Engineer: The target is a pentapeptide repeat protein from Gloeothece verrucosa.

Target sequence: MTYADLEYADLRGVNLAGANLYSAVLRESDLDDAKLEGANLEEADLTFADLTGANLKNVNVAFAYLINAVLEGANLEGVNLEEAYR

Starting minibinder: SILALRKEFMNRFLEVMALIKNGEATSERLDAILELLDDLEEKIDVVEVEVDEAEEAGEDPEEVAYQKRLVKRLRANNANFKKEIRELIEFLNQ

The predicted pose of the binder on its target:
């Protein structure tokens, strides 16, 4: 899934736990309730993505773009949001 | 279609971000973009009516519900972005 183009994708409830999403384009994707525990989102573009209720436990967000992403109700345990662009 | 309008919104958002990054955001350019976002809001209204008509016609209820979700999100994003642009114009006019 590295460099994947998932812009505008319907990914509600998808299981992407442990997935390598390095530099993936996820702009405007719908990841509502997605399972992303342990995924690599380094350099991924999540601008305007909907991550409502997503499980992001221990996700790598280094240099990811989270501008206007919705994180309401997401599990952010072990996530260092200071590493992302917000 | 809703997808076309979502792409239009993203193009406007990225245009503004580029203007800010390059030091090229002026009140005049930002006002022009606000007009495009006002036009976009009218197009969103049209799509919302089309989705309502599809619902009344008994079309695929799962797809209709998802389209409604997308319309709601796009309207909210467009409204919020217009507000942010107005605030930036106000700052630039000080």
């Amino acid at each position: 899934m590295t460099y994947a183009d998932l812009e505008y994708a319907d990914l509600r409830g998808v299981n992407l736990a442990g997935a390598n999403l390095y530099s993936a384009v996820l702009r405007e994707s719908d990841l509502d309730d997605a399972k992303l525990e342990g995924a690599n989102l380094e350099e991924a573009d999540l601008t305007f993505a909907d991550l409502t209720g997503a499980n992001l436990k221990n996700v790598n967000v280094a240099f990811a773009y989270l501008i206007n992403a919705v994180l309401e109700g997401a599990n952010l345990e072990g996530v260092n949001l200071e590493e992302a662009y917000r | 279609s809703i997808l076309a309008l979502r792409k239009e919104f993203m193009n406007r958002f990225l245009e503004v971000m580029a203007l800010i990054k390059n030091g090229e955001a002026t009140s005049e350019r930002l006002d022009a973009i606000l007009e495009l976002l006002d036009d976009l809001e009218e197009k969103i209204d049209v799509v919302e009516v089309e989705v309502d008509e599809a619902e009344e016609a008994g079309e695929d209820p799962e797809e209709v519900a998802y389209q409604k979700r997308l319309v709601k999100r796009l309207r909210a994003n467009n409204a919020n972005f217009k507000k942010e642009i107005r605030e930036l114009i106000e700052f630039l006019n000080q």

All structures and outcomes here are computed predictions, not laboratory measurements.

How does the binder mutation E35K fare?

Analyst: It scores level with the starting design, which stays. Position 35, on helix 2, has no lasting target contact with either charge, which probably explains the indifference.

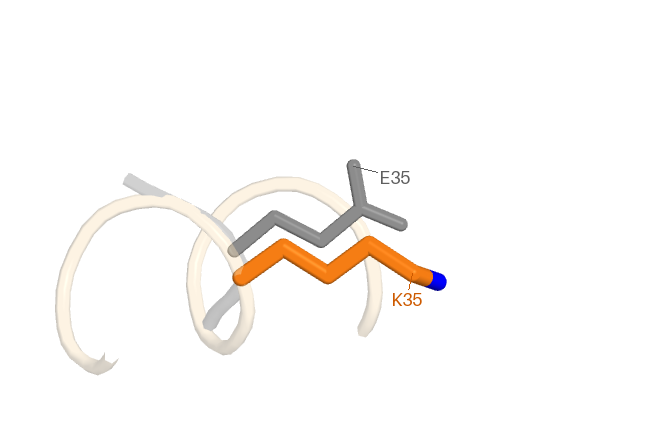
E35K, with no target residue near enough to draw; close-ups show old side chains in gray, new ones in orange and target residues in blue. Here and below, any dashes link polar atoms that lie close in one sampled model; only those that persist from model to model count as bonds in the text.

Engineer: What about L74S+E84Q, on helix 3?

Analyst: The score is essentially unchanged, so neither is kept. Position 74 stays clear of the target. Q84 grazes target N68, where glutamate had no steady contact, while binder R73 loses its salt bridge to target D50.

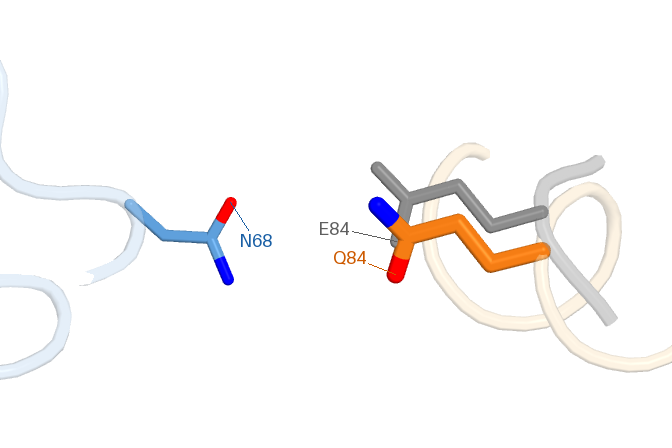
E84Q beside target N68.

Engineer: And R69K+L74S?

Analyst: This candidate scores above the start and becomes the best design so far. K69 keeps arginine's salt bridges to target D30, D32 and D50, though it no longer packs against D32. S74 still makes no contact. Lysine may suit this acidic cluster better, but neither mutation is tested alone.

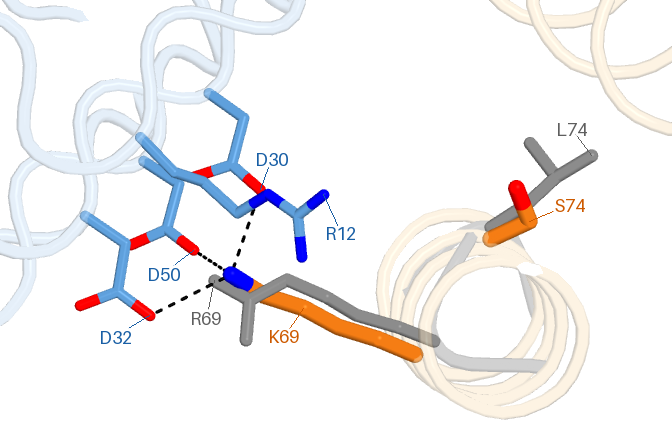
R69K+L74S with target R12, D30, D32 and D50.

Engineer: With those carried forward, what does F13W+N77A do?

Analyst: It is predicted to diminish binding sharply, and no reliable complex emerges. Binder F13, on helix 1, lay against target T47 and F48, and binder N77 against F48. Tryptophan may crowd that patch, or alanine may leave it uncovered.

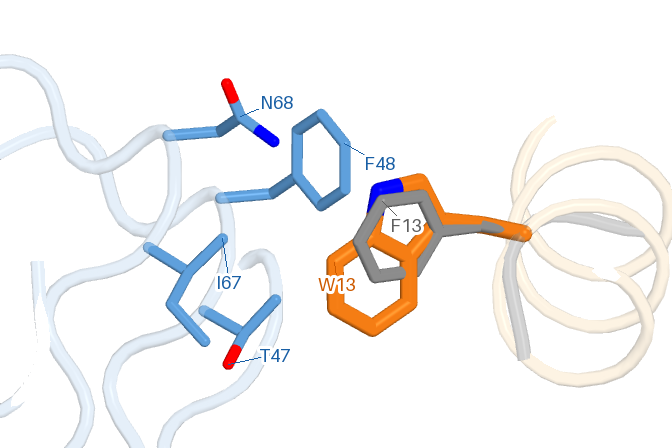
F13W laid onto the earlier pose, with target T47, F48, I67 and N68.

Engineer: How about K69I alone?

Analyst: It scores far below the best design so far, with no dependable placement on the target. Isoleucine cannot form lysine's salt bridges to target D30, D32 and D50, so these aspartates appear to need a positive partner.

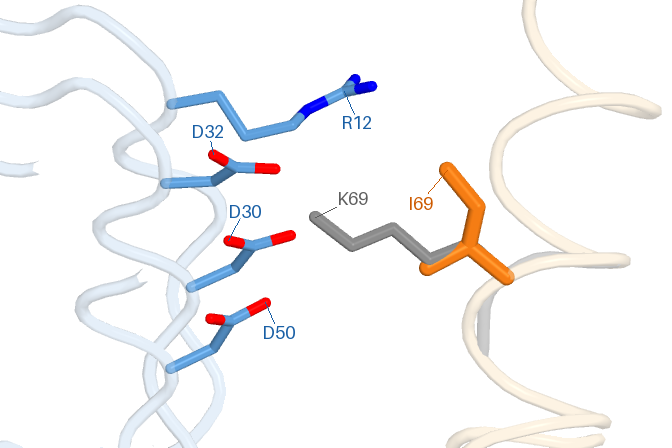
K69I laid onto the earlier pose, with target R12, D30, D32 and D50.

Engineer: What happens with L3I+R6E, on helix 1?

Analyst: Predicted binding drops steeply, and the pose becomes uncertain. Both original residues leaned on target Y8, and R6 also made a salt bridge and a backbone hydrogen bond with target E28. Glutamate could repel E28, although L3I may contribute too.

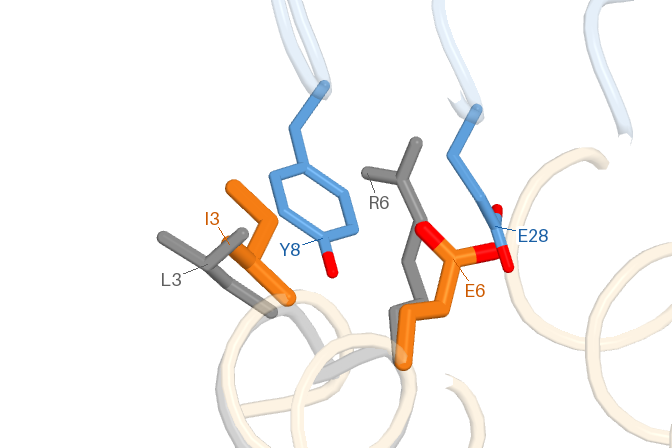
L3I+R6E laid onto the earlier pose, with target Y8 and E28.

Engineer: And K7F+K69R?

Analyst: The pair scores far lower and yields no trustworthy pose. Binder K7 rested against target Y8, and K69 paired with the aspartates. Arginine made those same salt bridges in the starting design, so suspicion falls on the bulky ring at 7, without proof.

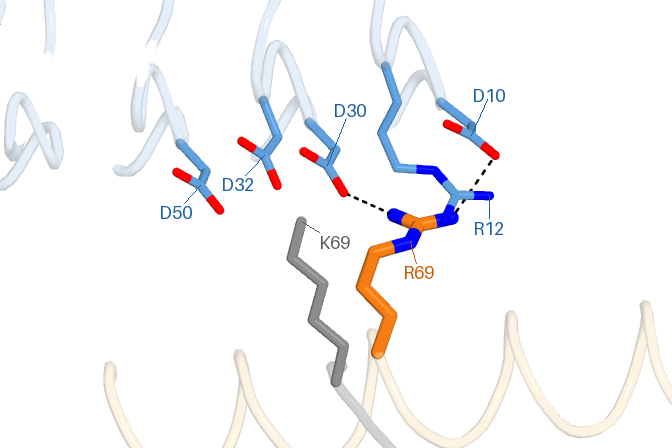
K69R with target D10, R12, D30, D32 and D50.

Engineer: What does L3W+F13Q give?

Analyst: A large predicted loss of binding, with the docking unresolved. Tryptophan may be too big for L3's place against target Y8, while polar glutamine removes the ring that covered target T47 and F48. Either could be responsible.

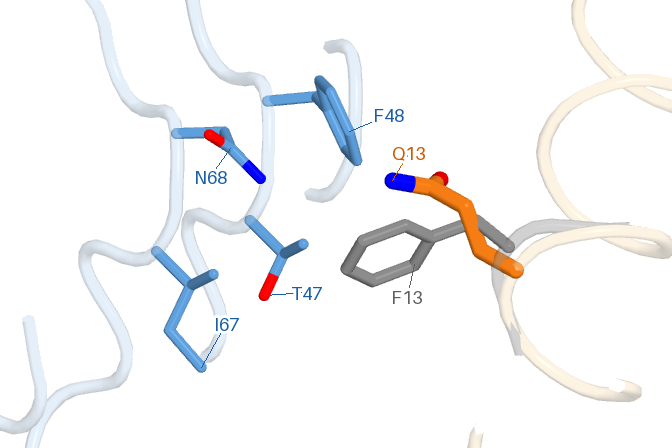
F13Q laid onto the earlier pose, with target T47, F48, I67 and N68.

Engineer: How does Y66R+S74A compare?

Analyst: It scores far below the best design so far and finds no settled position. Binder Y66, on helix 3, lay across target D10 and R12, while S74 had no steady contact. Trading the ring for a positive charge near R12 is a plausible cause, though not isolated.

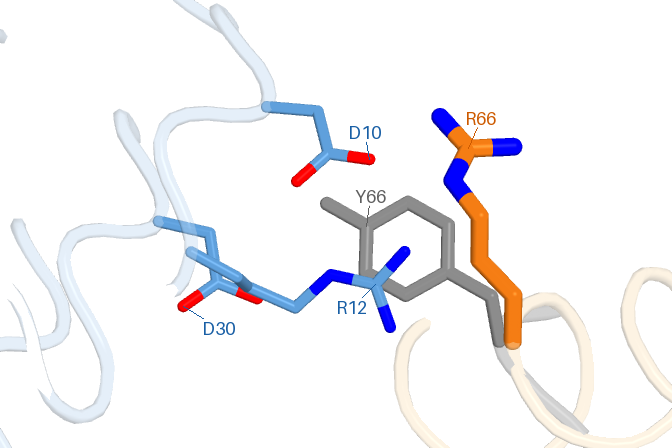
Y66R laid onto the earlier pose, with target D10, R12 and D30.

Engineer: And L3F+K7E?

Analyst: Together they are predicted to diminish binding greatly, leaving no credible pose. Both original side chains touched target Y8. Phenylalanine adds bulk there, and glutamate brings a shorter, negative side chain toward an acid-rich surface; their effects cannot be separated.

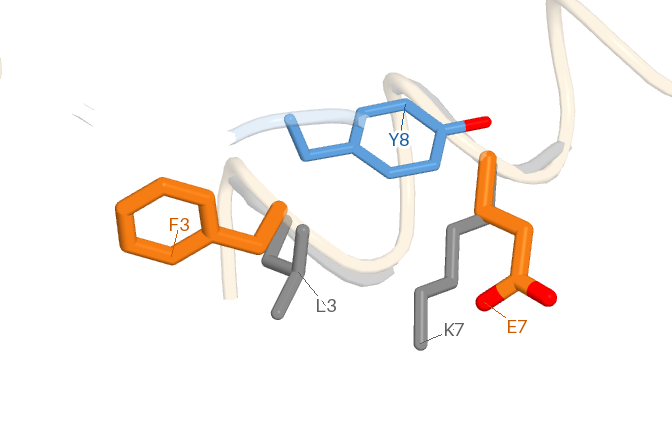
L3F+K7E laid onto the earlier pose, with target Y8.

Engineer: What about F9A+M10F, also on helix 1?

Analyst: This scores much lower, and the binder cannot be placed reliably. Binder F9 contacted target F48, and M10 reached target R27 and F48. Removing one ring and putting another in place of flexible methionine may spoil the fit around F48.

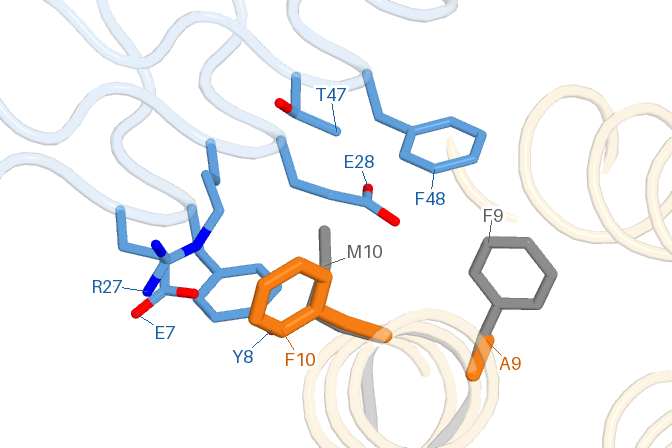
F9A+M10F laid onto the earlier pose, with target Y8, R27, E28 and F48 among those drawn.

Engineer: What does N80I do?

Analyst: It is predicted to boost binding and joins the best design so far. On helix 3, asparagine had no steady contact, whereas isoleucine just brushes target N68. So light a touch hardly explains the gain; isoleucine might also suit the helix better.

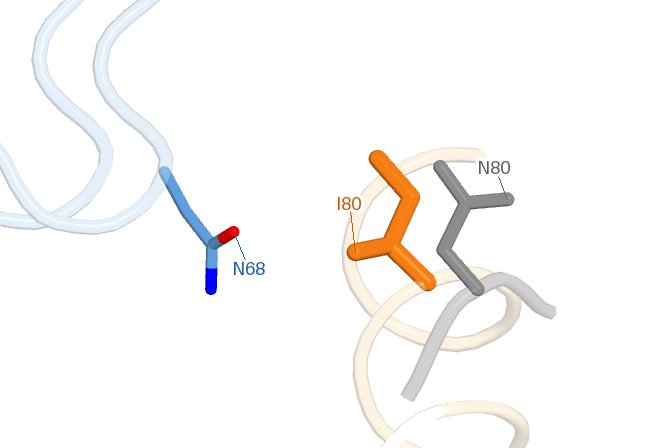
N80I beside target N68.

Engineer: And L14A+E84Q on top of that?

Analyst: The candidate scores above the best design so far, so both are kept. A14, on helix 1, gives up leucine's faint contact with target R27. Q84 hydrogen-bonds to target N68, as E84 did in the preceding design. Elsewhere, binder M10 gains contact with target Y8, while binder R73 forms a salt bridge and N77 a hydrogen bond to target E28. The binder may seat better, but neither mutation can take sole credit.

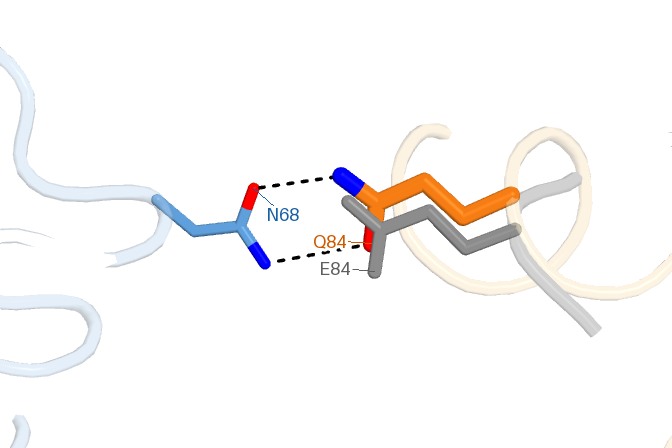
E84Q with target N68.

Engineer: How does N77I+Q84T fare?

Analyst: Predicted binding falls a long way. I77 still touches target F48 but cannot hydrogen-bond to E28, T84 loses target N68, and binder R73's salt bridge to E28 disappears. These polar links probably matter, at least collectively.

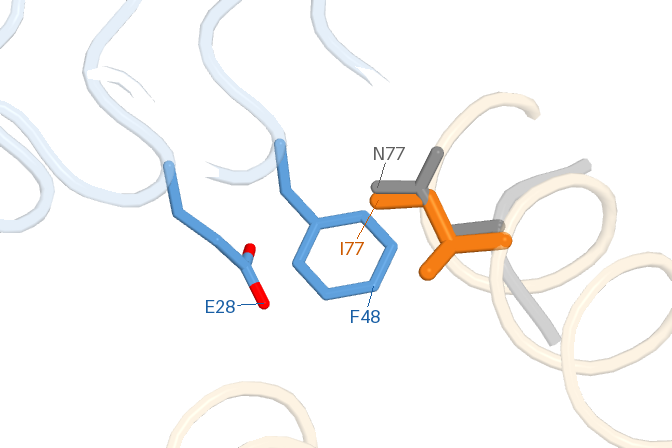
N77I with target E28 and F48.

Engineer: What about M10F+A57S?

Analyst: It scores far below the best design so far. F10 keeps target R27 and F48 and adds T47, but loses Y8 and E28. Binder R73's salt bridge and N77's hydrogen bond to E28 also go. Position 57, on helix 2, makes no contact either way, so the ring at 10 is the likelier cause.

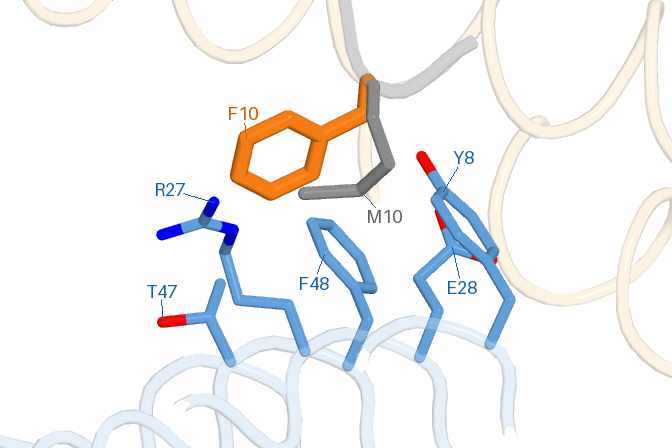
M10F with target Y8, R27, E28, T47 and F48.

Engineer: And L40I?

Analyst: It scores about the same and is not adopted. Neither residue at this helix 2 position engages the target. Binder R73 loses its salt bridge to target E28, which suggests that this bridge alone is not decisive.

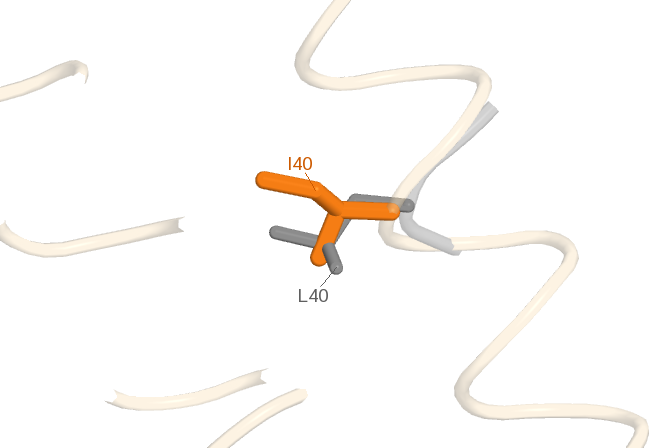
L40I, with no target residue close enough to draw.

Engineer: What does F9R do?

Analyst: It is predicted to diminish binding. R9 trades contact with target F48 for a salt bridge to E28, and binder F13 gains contact with target I67. However, binder R73 loses its E28 salt bridge, its hydrogen bond to the F48 backbone and its packing against D50. The new arginine may compete with R73 while leaving F48 less covered.

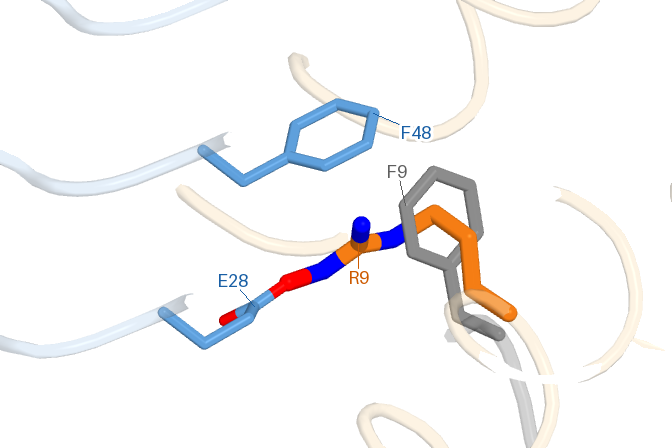
F9R with target E28 and F48.

Engineer: How about M10L?

Analyst: Leucine scores below methionine here. It keeps target Y8, E28 and F48 and adds E7, but loses R27, and binder N77's hydrogen bond to E28 goes. Methionine's unbranched, flexible chain seems to fit better than either leucine or phenylalanine.

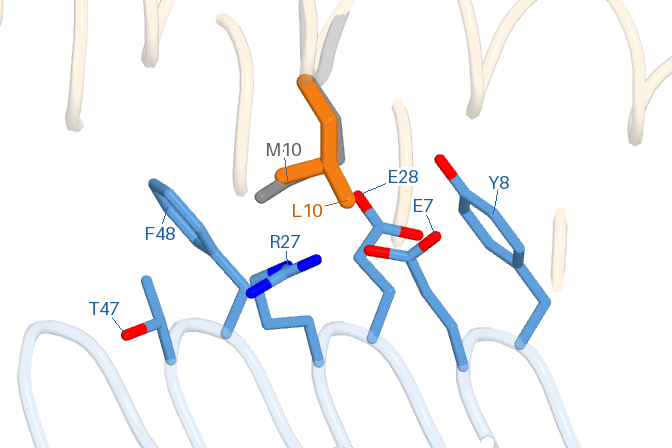
M10L with target E7, Y8, R27, E28, T47 and F48.

Engineer: Which design is best overall?

Analyst: The one carrying L14A+R69K+L74S+N80I+E84Q. It scores far above the start, and its predicted interface is confident.

Its sequence: SILALRKEFMNRFAEVMALIKNGEATSERLDAILELLDDLEEKIDVVEVEVDEAEEAGEDPEEVAYQKKLVKRSRANNAIFKKQIRELIEFLNQ

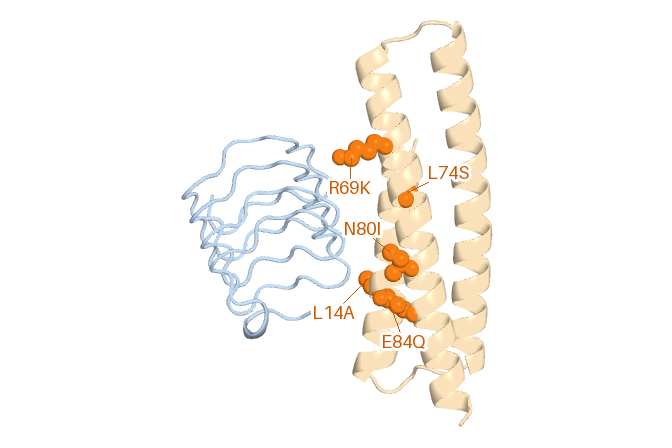
The final complex, with the target pale blue, the binder pale orange and the mutated side chains as orange spheres.

Engineer: What does this target want from a binder?

Analyst: The predictions favor helices 1 and 3 lying across the target's loops, covering exposed rings and matching acidic residues. On helix 1, L3, R6 and K7 surround target Y8, with R6 also pairing with E28. Aromatic F9 and F13 cover target F48, and flexible M10 spans both patches.

On helix 3, they favor the Y66 ring against target D10 and R12, and a positive residue at 69, lysine in the best design, facing D30, D32 and D50. Binder R73 and N77 supply polar links around target E28, and Q84 hydrogen-bonds to N68. Isoleucine is preferred to asparagine at 80, for unclear reasons.

They disfavor a hydrophobic residue at 69, arginine at 9, and leucine or probably phenylalanine at 10. With less certainty, since the mutations come in pairs, avoid acids at 6 and 7, bulky rings beside target Y8, replacing F13 or Y66, and removing the polar groups of N77 and Q84.